# Mutating a minibinder against a phage tail assembly protein

The target is a phage tail assembly protein from Brevibacterium.

Target sequence: MTQEKTLMKLSDAQAAADKKYAPLGVELDDRTVVLRTPIRLSREERTKLQEATKAEETEDPLDTIQSAFRIVIADKDDAEALIAAIGDDLGVALEIFNNFTAEVQLGEASSSEN

Starting minibinder: SREMVDFLARNLRVFPDGLSAVAFYLIKQLTGGNPRAYERVKALAKRYIGADEEERREIARQIQRVADEPN

Modelled complex:
């Protein structure tokens, strides 16, 4: 006897992905900016993110972080608000980026555990 | 620092197509601007990208060892 087929709604899979691959929220004075994990991006967006983060050794890391934010933040106005709030403070940019990469890694770890 | 090695390793896992400007910055900070150490960690980071999980753990330990050295 073959195993019975498990029935899953598309909406259930979407909700599971939302929980498993949670975005990073960054609270500004007037809004919360949402950074999506790469696995929740479109194929085109993932390709652009790969291109934006692959850089020459001499490129300014702030430029790379800003380019990544413009891709992973779906709302264009939110992306520019975050970038403007950071300004040229590389330390703040790195802190947010570090937390973003940590969220990506947590999603991957949780999906592989029992 | 250990936090910085962890950040570098995450960056390499999340963006596996090559070294990013963030990765280069972290390598420079970890090595204190020492050119020999910089080149060594850069080579280790490039190997990390293509490595399996067992080799990645060893490479991370080697990066940490270089970062712990004063020069």
């Amino acid at each position: 006897m073959t195993q019975e087929k498990t029935l899953m709604k598309l909406s259930d899979a979407q909700a599971a992905a939302d929980k498993k691959y949670a975005p990073l929220g960054v609270e500004l004075d007037d809004r919360t900016v949402v950074l999506r994990t790469p696995i929740r991006l479109s194929r085109e967006e993932r390709t652009k993110l790969q291109e934006a983060t692959k850089a020459e050794e001499t490129e300014d890391p702030l430029d790379t972080i800003q380019s990544a934010f413009r891709i992973v933040i779906a709302d264009k106005d939110d992306a520019e608000a975050l970038i403007a709030a950071i300004g040229d403070d590389l330390g703040v940019a790195l802190e947010i980026f570090n937390n973003f990469t940590a969220e990506v890694q947590l999603g991957e770890a949780s999906s592989s555990e029992n | 620092s250990r936090e910085m090695v962890d950040f570098l390793a995450r960056n390499l896992r999340v963006f596996p197509d090559g070294l990013s400007a963030v990765a280069f910055y972290l390598i420079k900070q970890l090595t204190g601007g020492n050119p020999r150490a910089y080149e060594r960690v850069k080579a280790l980071a490039k190997r990390y990208i293509g490595a399996d999980e067992e080799e990645r753990r060893e490479i991370a330990r080697q990066i940490q060892r270089v970062a712990d050295e004063p020069n």

Every structure here is a computed prediction, and every outcome is calculated from the modelled interface rather than measured.

## 1. V14A, S20K, A21I

The first candidate makes three mutations in the binder: V14A, S20K and A21I. In the starting design, our initial reference, V14 rests against target T101 and V104, loop residue S20 against target T53, and A21 in helix 2 against target E59 and P61.

There is reason to expect much weaker binding. The model finds no reliable placement for the binder. Trimming one contact while crowding two others could be responsible.

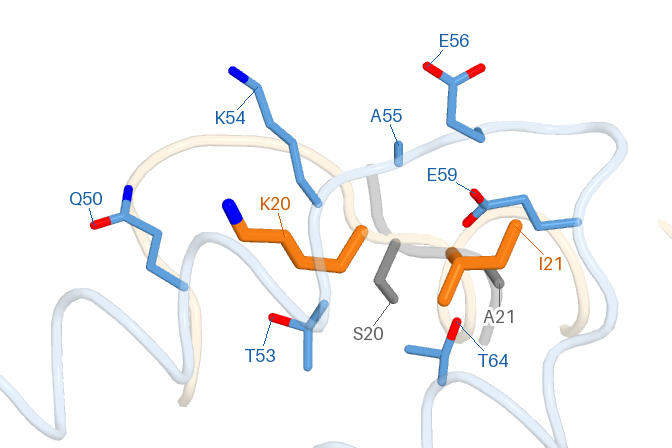
A21I and S20K near target T53, K54, E59 and T64, with old side chains in gray, new ones in orange and target residues in blue. Throughout, dashed lines are the polar contacts of just the one model drawn; the text counts only contacts that most of the models share.

## 2. R10K, V14I, F15L

Next come R10K, V14I and F15L. R10, in helix 1, hydrogen bonds to target N98 and T101 and lies along T101, A102 and Q105. V14 touches target T101 and V104, while F15 in the following loop sits among target L49, T53 and F97.

The predicted effect on binding, judged against the reference, is a large reduction, with no trustworthy pose. These swaps look conservative, but lysine lacks arginine's branched hydrogen-bonding group, isoleucine needs more room than valine, and leucine has no ring. Any of those differences might matter.

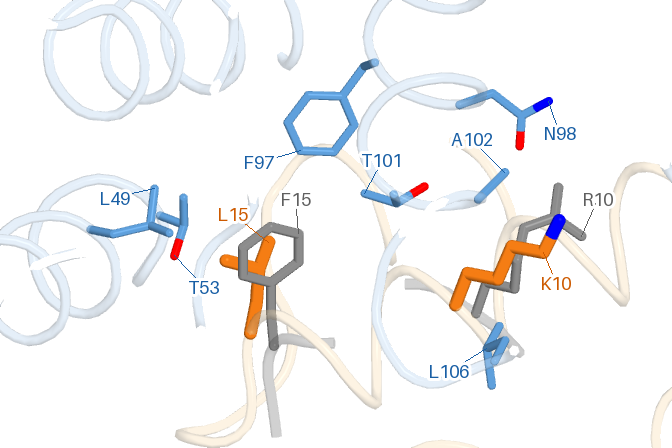
R10K and F15L with target L49, T53, F97, N98 and T101.

## 3. D17N, A21G, F24W

This candidate combines D17N, A21G and F24W. D17 in the loop touches target Q50. In helix 2, A21 meets target E59 and P61, and F24 lies against target E56 and E57.

In terms of predicted binding, the candidate is superior to the reference and replaces it, so all three mutations carry forward.

N17 still touches target Q50, and the G21 backbone now hydrogen bonds to target T64. W24 lies along the target's A55–E57 loop and hydrogen bonds to the A55 backbone, something a phenylalanine ring cannot do. Binder L19 and K28 gain hydrogen bonds to the target backbone at A55 and E57 respectively, and binder V22 reaches target T64. Target E57 loses its salt bridge with binder K42, but also a repulsive approach to binder E39.

Glycine may let the helix settle closer while tryptophan secures the target loop, though their contributions cannot be separated from D17N's.

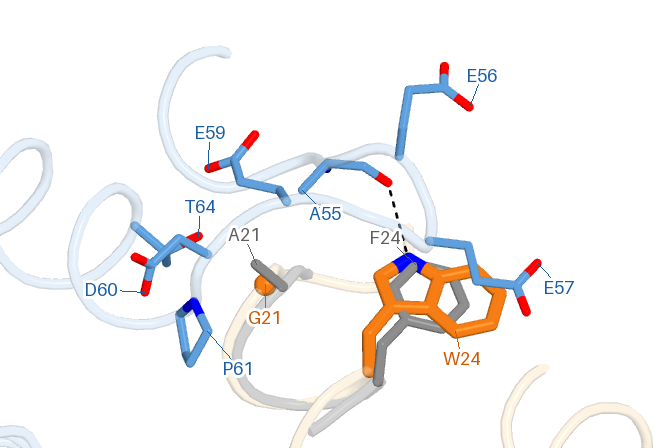
A21G and F24W beside target A55, E56, E57, P61 and T64.

## 4. R10Q, G18Q, L19V

Here R10Q joins two loop mutations, G18Q and L19V. R10 hydrogen bonds to target N98 and T101, G18 grazes target K54, and L19 shares a backbone hydrogen bond with target A55.

We can expect this combination to weaken binding considerably. Q10 still bonds to target N98 and T101 but no longer reaches Q105. Q18 bonds to the backbone of target Q50 and leans on K54, while V19 loses the bond to target A55. Binder G21 switches partners from target T64 to T53, and binder W24 leaves target E56. The loop seems to shift, and its new hydrogen bonds apparently fail to cover the losses.

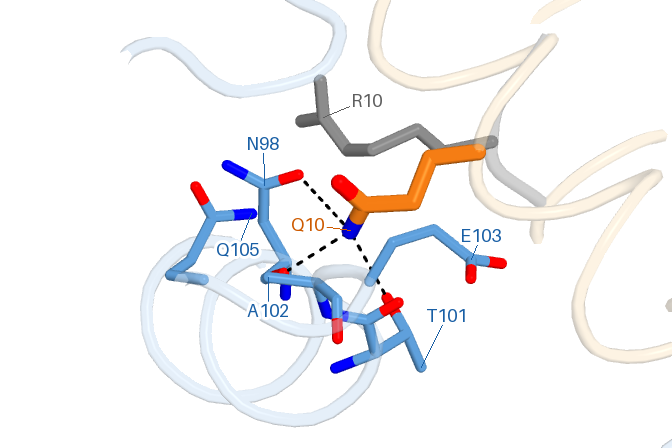
R10Q with target N98, T101, A102 and Q105.

## 5. R10N, N11Y, W24E

The mutations are R10N, N11Y and W24E. R10 spans the target helix from N98 to Q105, N11 only brushes target F97, and W24 covers target A55, E56 and E57.

Judged against the reference, the computed effect is a steep drop in binding. No dependable complex emerges. Asparagine is probably too short to stand in for arginine, and E24 would put a negative charge beside two target glutamates.

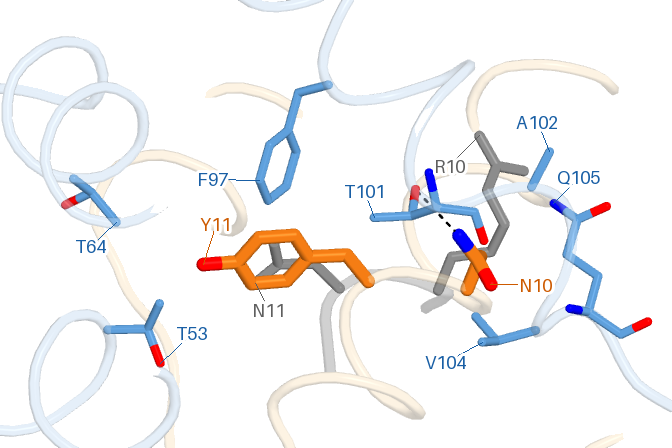
R10N and N11Y near target F97, T101, A102 and Q105.

## 6. R10F, L19I, S20I

This candidate carries R10F, L19I and S20I. In the reference, R10 bonds to target N98 and T101, the L19 backbone pairs with target A55, and S20 sits against target T53.

As modelled, these mutations make the binder far inferior to the reference, and its position on the target is uncertain. Phenylalanine cannot supply arginine's side-chain hydrogen bonds, and two adjacent β-branched residues may strain a loop that binds through its backbone.

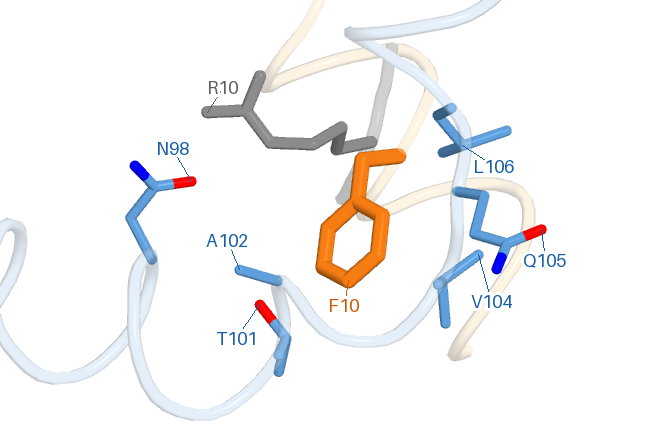
R10F with target N98, T101, A102 and Q105.

## 7. V14Y, P16G, W24S

Now the binder receives V14Y, P16G and W24S. V14 touches target T101 and V104, and its backbone bonds to target Q50. P16 skims that same glutamine, and W24 lies along target A55–E57.

The prediction points to much weaker binding. Y14 adds contact with target P38 and a hydrogen bond to E103, but drops the bond to Q50. G16 makes no lasting contact, and S24 hardly reaches target E57. Binder N17, L19 and G21 also lose their links to target Q50, A55 and T64. Removing the large ring and the stiff proline plausibly loosens this whole stretch.

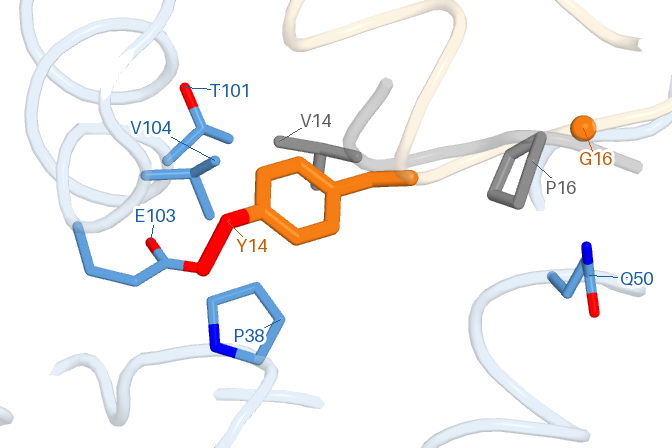
V14Y and P16G among target P38, Q50, T101, E103 and V104.

## 8. F7Y, G21A

F7Y adds a hydroxyl to a helix 1 ring that rests on target L94, F97 and N98. G21A restores the original alanine where the binder backbone bonds to target T64.

The expected effect is a large loss of binding relative to the reference, and no convincing pose is found. Both sites may be short of room. However, the starting design does dock with A21, so the methyl group alone is an incomplete explanation.

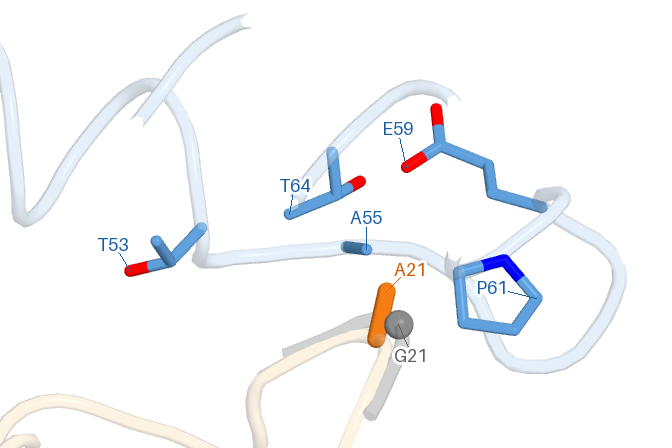
G21A near target T53, A55, E59, P61 and T64.

## 9. F7N, V14S

F7N and V14S make two hydrophobic helix 1 residues polar. F7 contacts target L94, F97 and N98, and V14 contacts target T101 and V104.

For predicted binding, this candidate falls far below the reference. N7 touches only target N98. S14 keeps target T101 and the backbone bond to Q50, but loses V104. Binder R10 also gives up its bond to target N98 and its contact with Q105. Despite new contacts from binder F15 and G21, helix 1 appears to need its nonpolar face to sit properly.

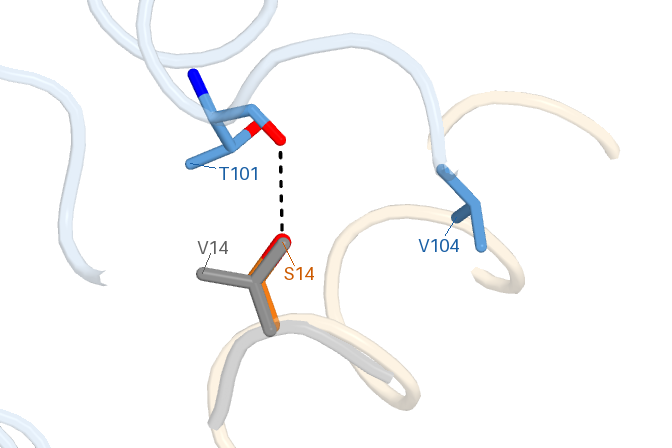
V14S beside target T101 and V104.

## 10. F15W, W24F

F15W enlarges the ring lodged among target L49, T53 and F97. W24F shrinks the ring that covers target A55–E57 and bonds to the A55 backbone.

There is reason to expect a far weaker interaction, and the model cannot place the binder with any certainty. Tryptophan may be too bulky at position 15, while phenylalanine at 24 forfeits the indole hydrogen bond.

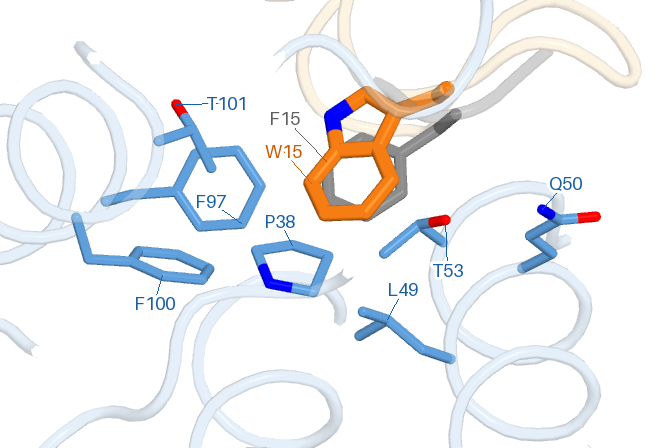
F15W with target L49, T53, F97, F100 and T101.

## 11. F15I, Y25F

This pair is F15I and Y25F. F15 touches target L49, T53 and F97, while Y25 in helix 2 rests on target P61, L90 and L94.

Against the reference, the modelled effect is a sharp reduction in binding. I15 retains only target T53, and binder N17 loses target Q50. F25 keeps all of the tyrosine's partners. An underfilled site at position 15 is the likelier cause, although the missing hydroxyl at 25 could contribute.

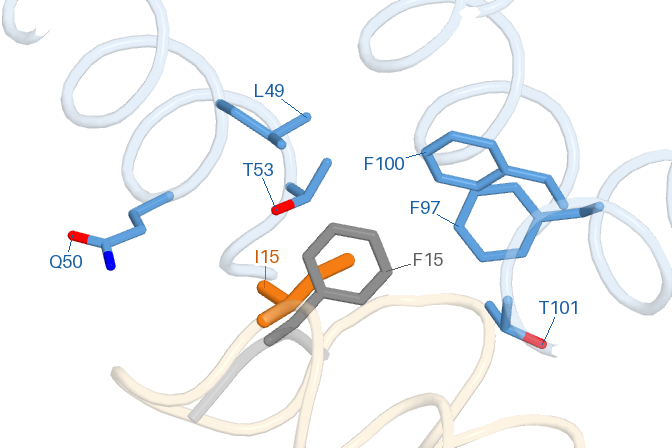
F15I with target L49, Q50, T53 and F97.

## 12. R13H, V14I, P16Y

R13H, V14I and P16Y cluster where helix 1 turns into the loop. R13 lightly touches target Q105, V14 meets target T101, V104 and Q50, and P16 grazes target Q50.

The resulting binder is predicted to be much inferior to the reference. Without a reliable pose, contacts cannot explain why. Extra bulk or the loss of proline might distort the turn.

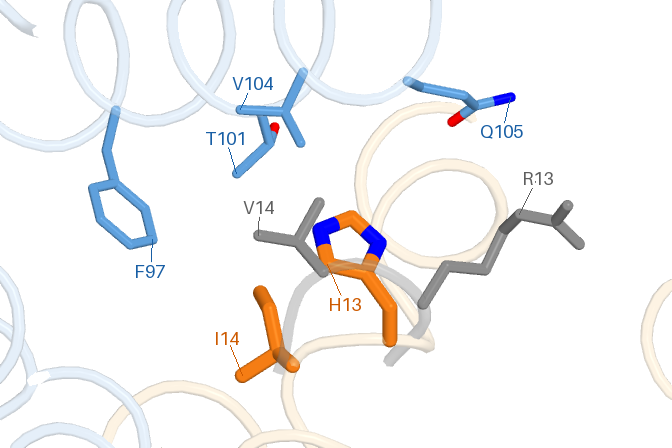
V14I and R13H, laid onto the earlier design's pose, near target F97, T101, V104 and Q105.

## 13. F7M, L19N, Y25H

This candidate has F7M, L19N and Y25H. F7 covers target L94, F97 and N98, Y25 covers the adjoining target patch of P61, L90 and L94, and the L19 backbone bonds to target A55.

Binding is expected to become much weaker, and no credible docking results. Changing both rings around target L94, one to a flexible chain and one to a smaller, more polar ring, may leave that greasy surface poorly covered.

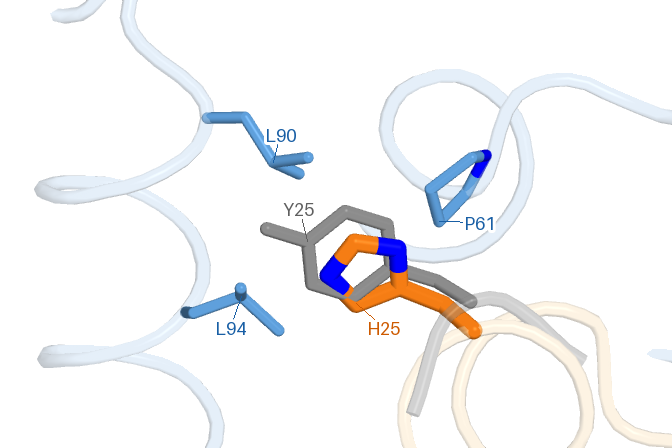
Y25H beside target P61, L90 and L94.

## 14. A23D, R36E

A23D in helix 2 and R36E in helix 3 introduce acidic side chains. Neither original residue makes consistent contact with the target.

The predicted effect on binding is an improvement, and this candidate becomes the reference with both mutations kept. The new residues make no steady target contact either, so the interface offers no explanation. Simple charge attraction seems unlikely because the target is itself acidic, but an effect on the binder's own fold is possible.

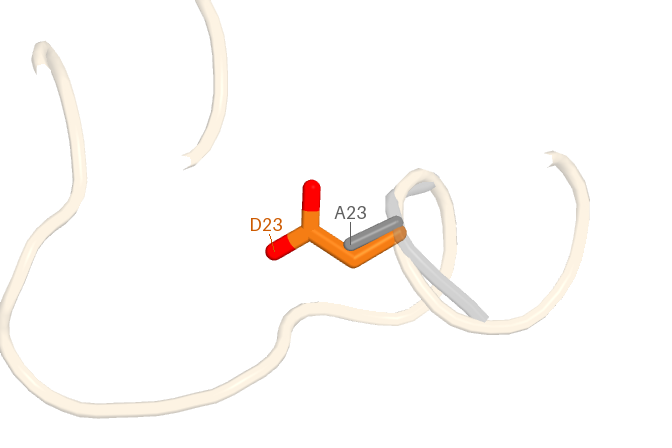
A23D in the binder, with no target residue close enough to draw.

## 15. F7M, V66I

F7M returns, this time with V66I. F7 lies on target L94, F97 and N98, whereas V66 in helix 4 has no regular target partner.

In computed binding, the candidate is far inferior to the reference. M7 keeps target N98 but loses L94 and F97, and I66 stays out of the interface. Binder F15 picks up target T101. The lost packing at position 7 is the probable cause, suggesting that a flexible hydrophobic chain cannot replace the flat ring.

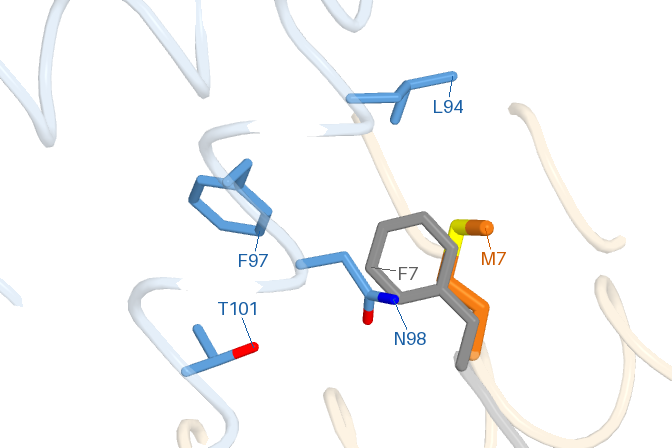
F7M with target L94, F97, N98 and T101.

## 16. Y48F, R56Q, V66I

Y48F in helix 3 accompanies R56Q and V66I in helix 4. None of the original residues steadily touches the target.

There is reason to expect stronger binding, and all three mutations are kept. They remain outside the interface, so contacts do not account for the gain. V66I is evidently tolerated in this company, which adds to the suspicion that F7M caused the previous drop.

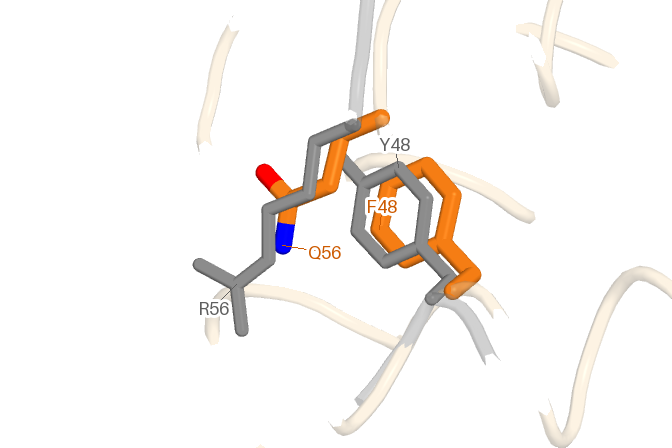
Y48F and R56Q in the binder, with no target residue near enough to show.

## The resulting design

The best design overall is candidate 16: SREMVDFLARNLRVFPNGLSGVDWYLIKQLTGGNPEAYERVKALAKRFIGADEEEQREIARQIQRIADEPN

It carries D17N, A21G, A23D, F24W, R36E, Y48F, R56Q and V66I. Its interface is modelled with confidence, and its predicted binding is far better than the starting design's.

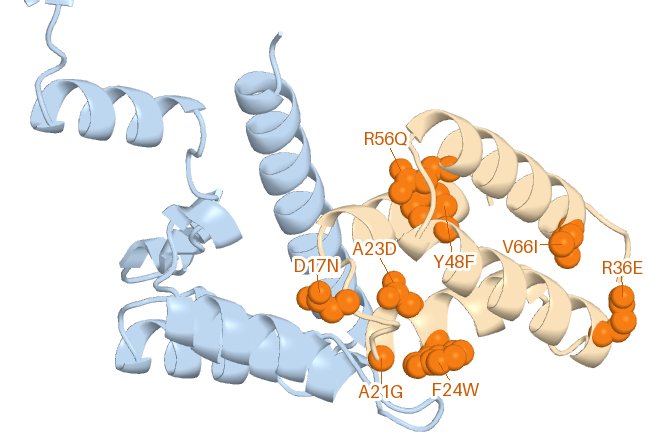
The whole final complex, with the target in pale blue, the binder in pale orange and side chains that differ from the start as orange spheres.

## What this target wants from a binder

The predictions favor aromatic rings on the target's hydrophobic helix surfaces: binder F7 on target L94 and F97, F15 among target L49, T53 and F97, and Y25 on target P61, L90 and L94. Compact valines fill in around them, with binder V14 against target V104 and V22 against target T64, I65 and F97. At binder position 10, they favor arginine, which bonds to target N98 and T101 while reaching Q105.

Around the target's acidic loop, the favored arrangement has glycine at binder position 21 and tryptophan at 24, bonded to the target backbone. The backbones of binder L19, S20 and G21 bond to target A55, T53 and T64 respectively. Binder K28, Y38 and K42 gather around target E57, with the K42 salt bridge present again in the final model.

The predictions disfavor candidates that remove or resize the interface rings, replace R10 or V14, or add bulk at binder positions 20 and 21. Because mutations always come in groups, these preferences are inferences. Once this interface is in place, the predictions favor leaving it intact and varying residues outside it.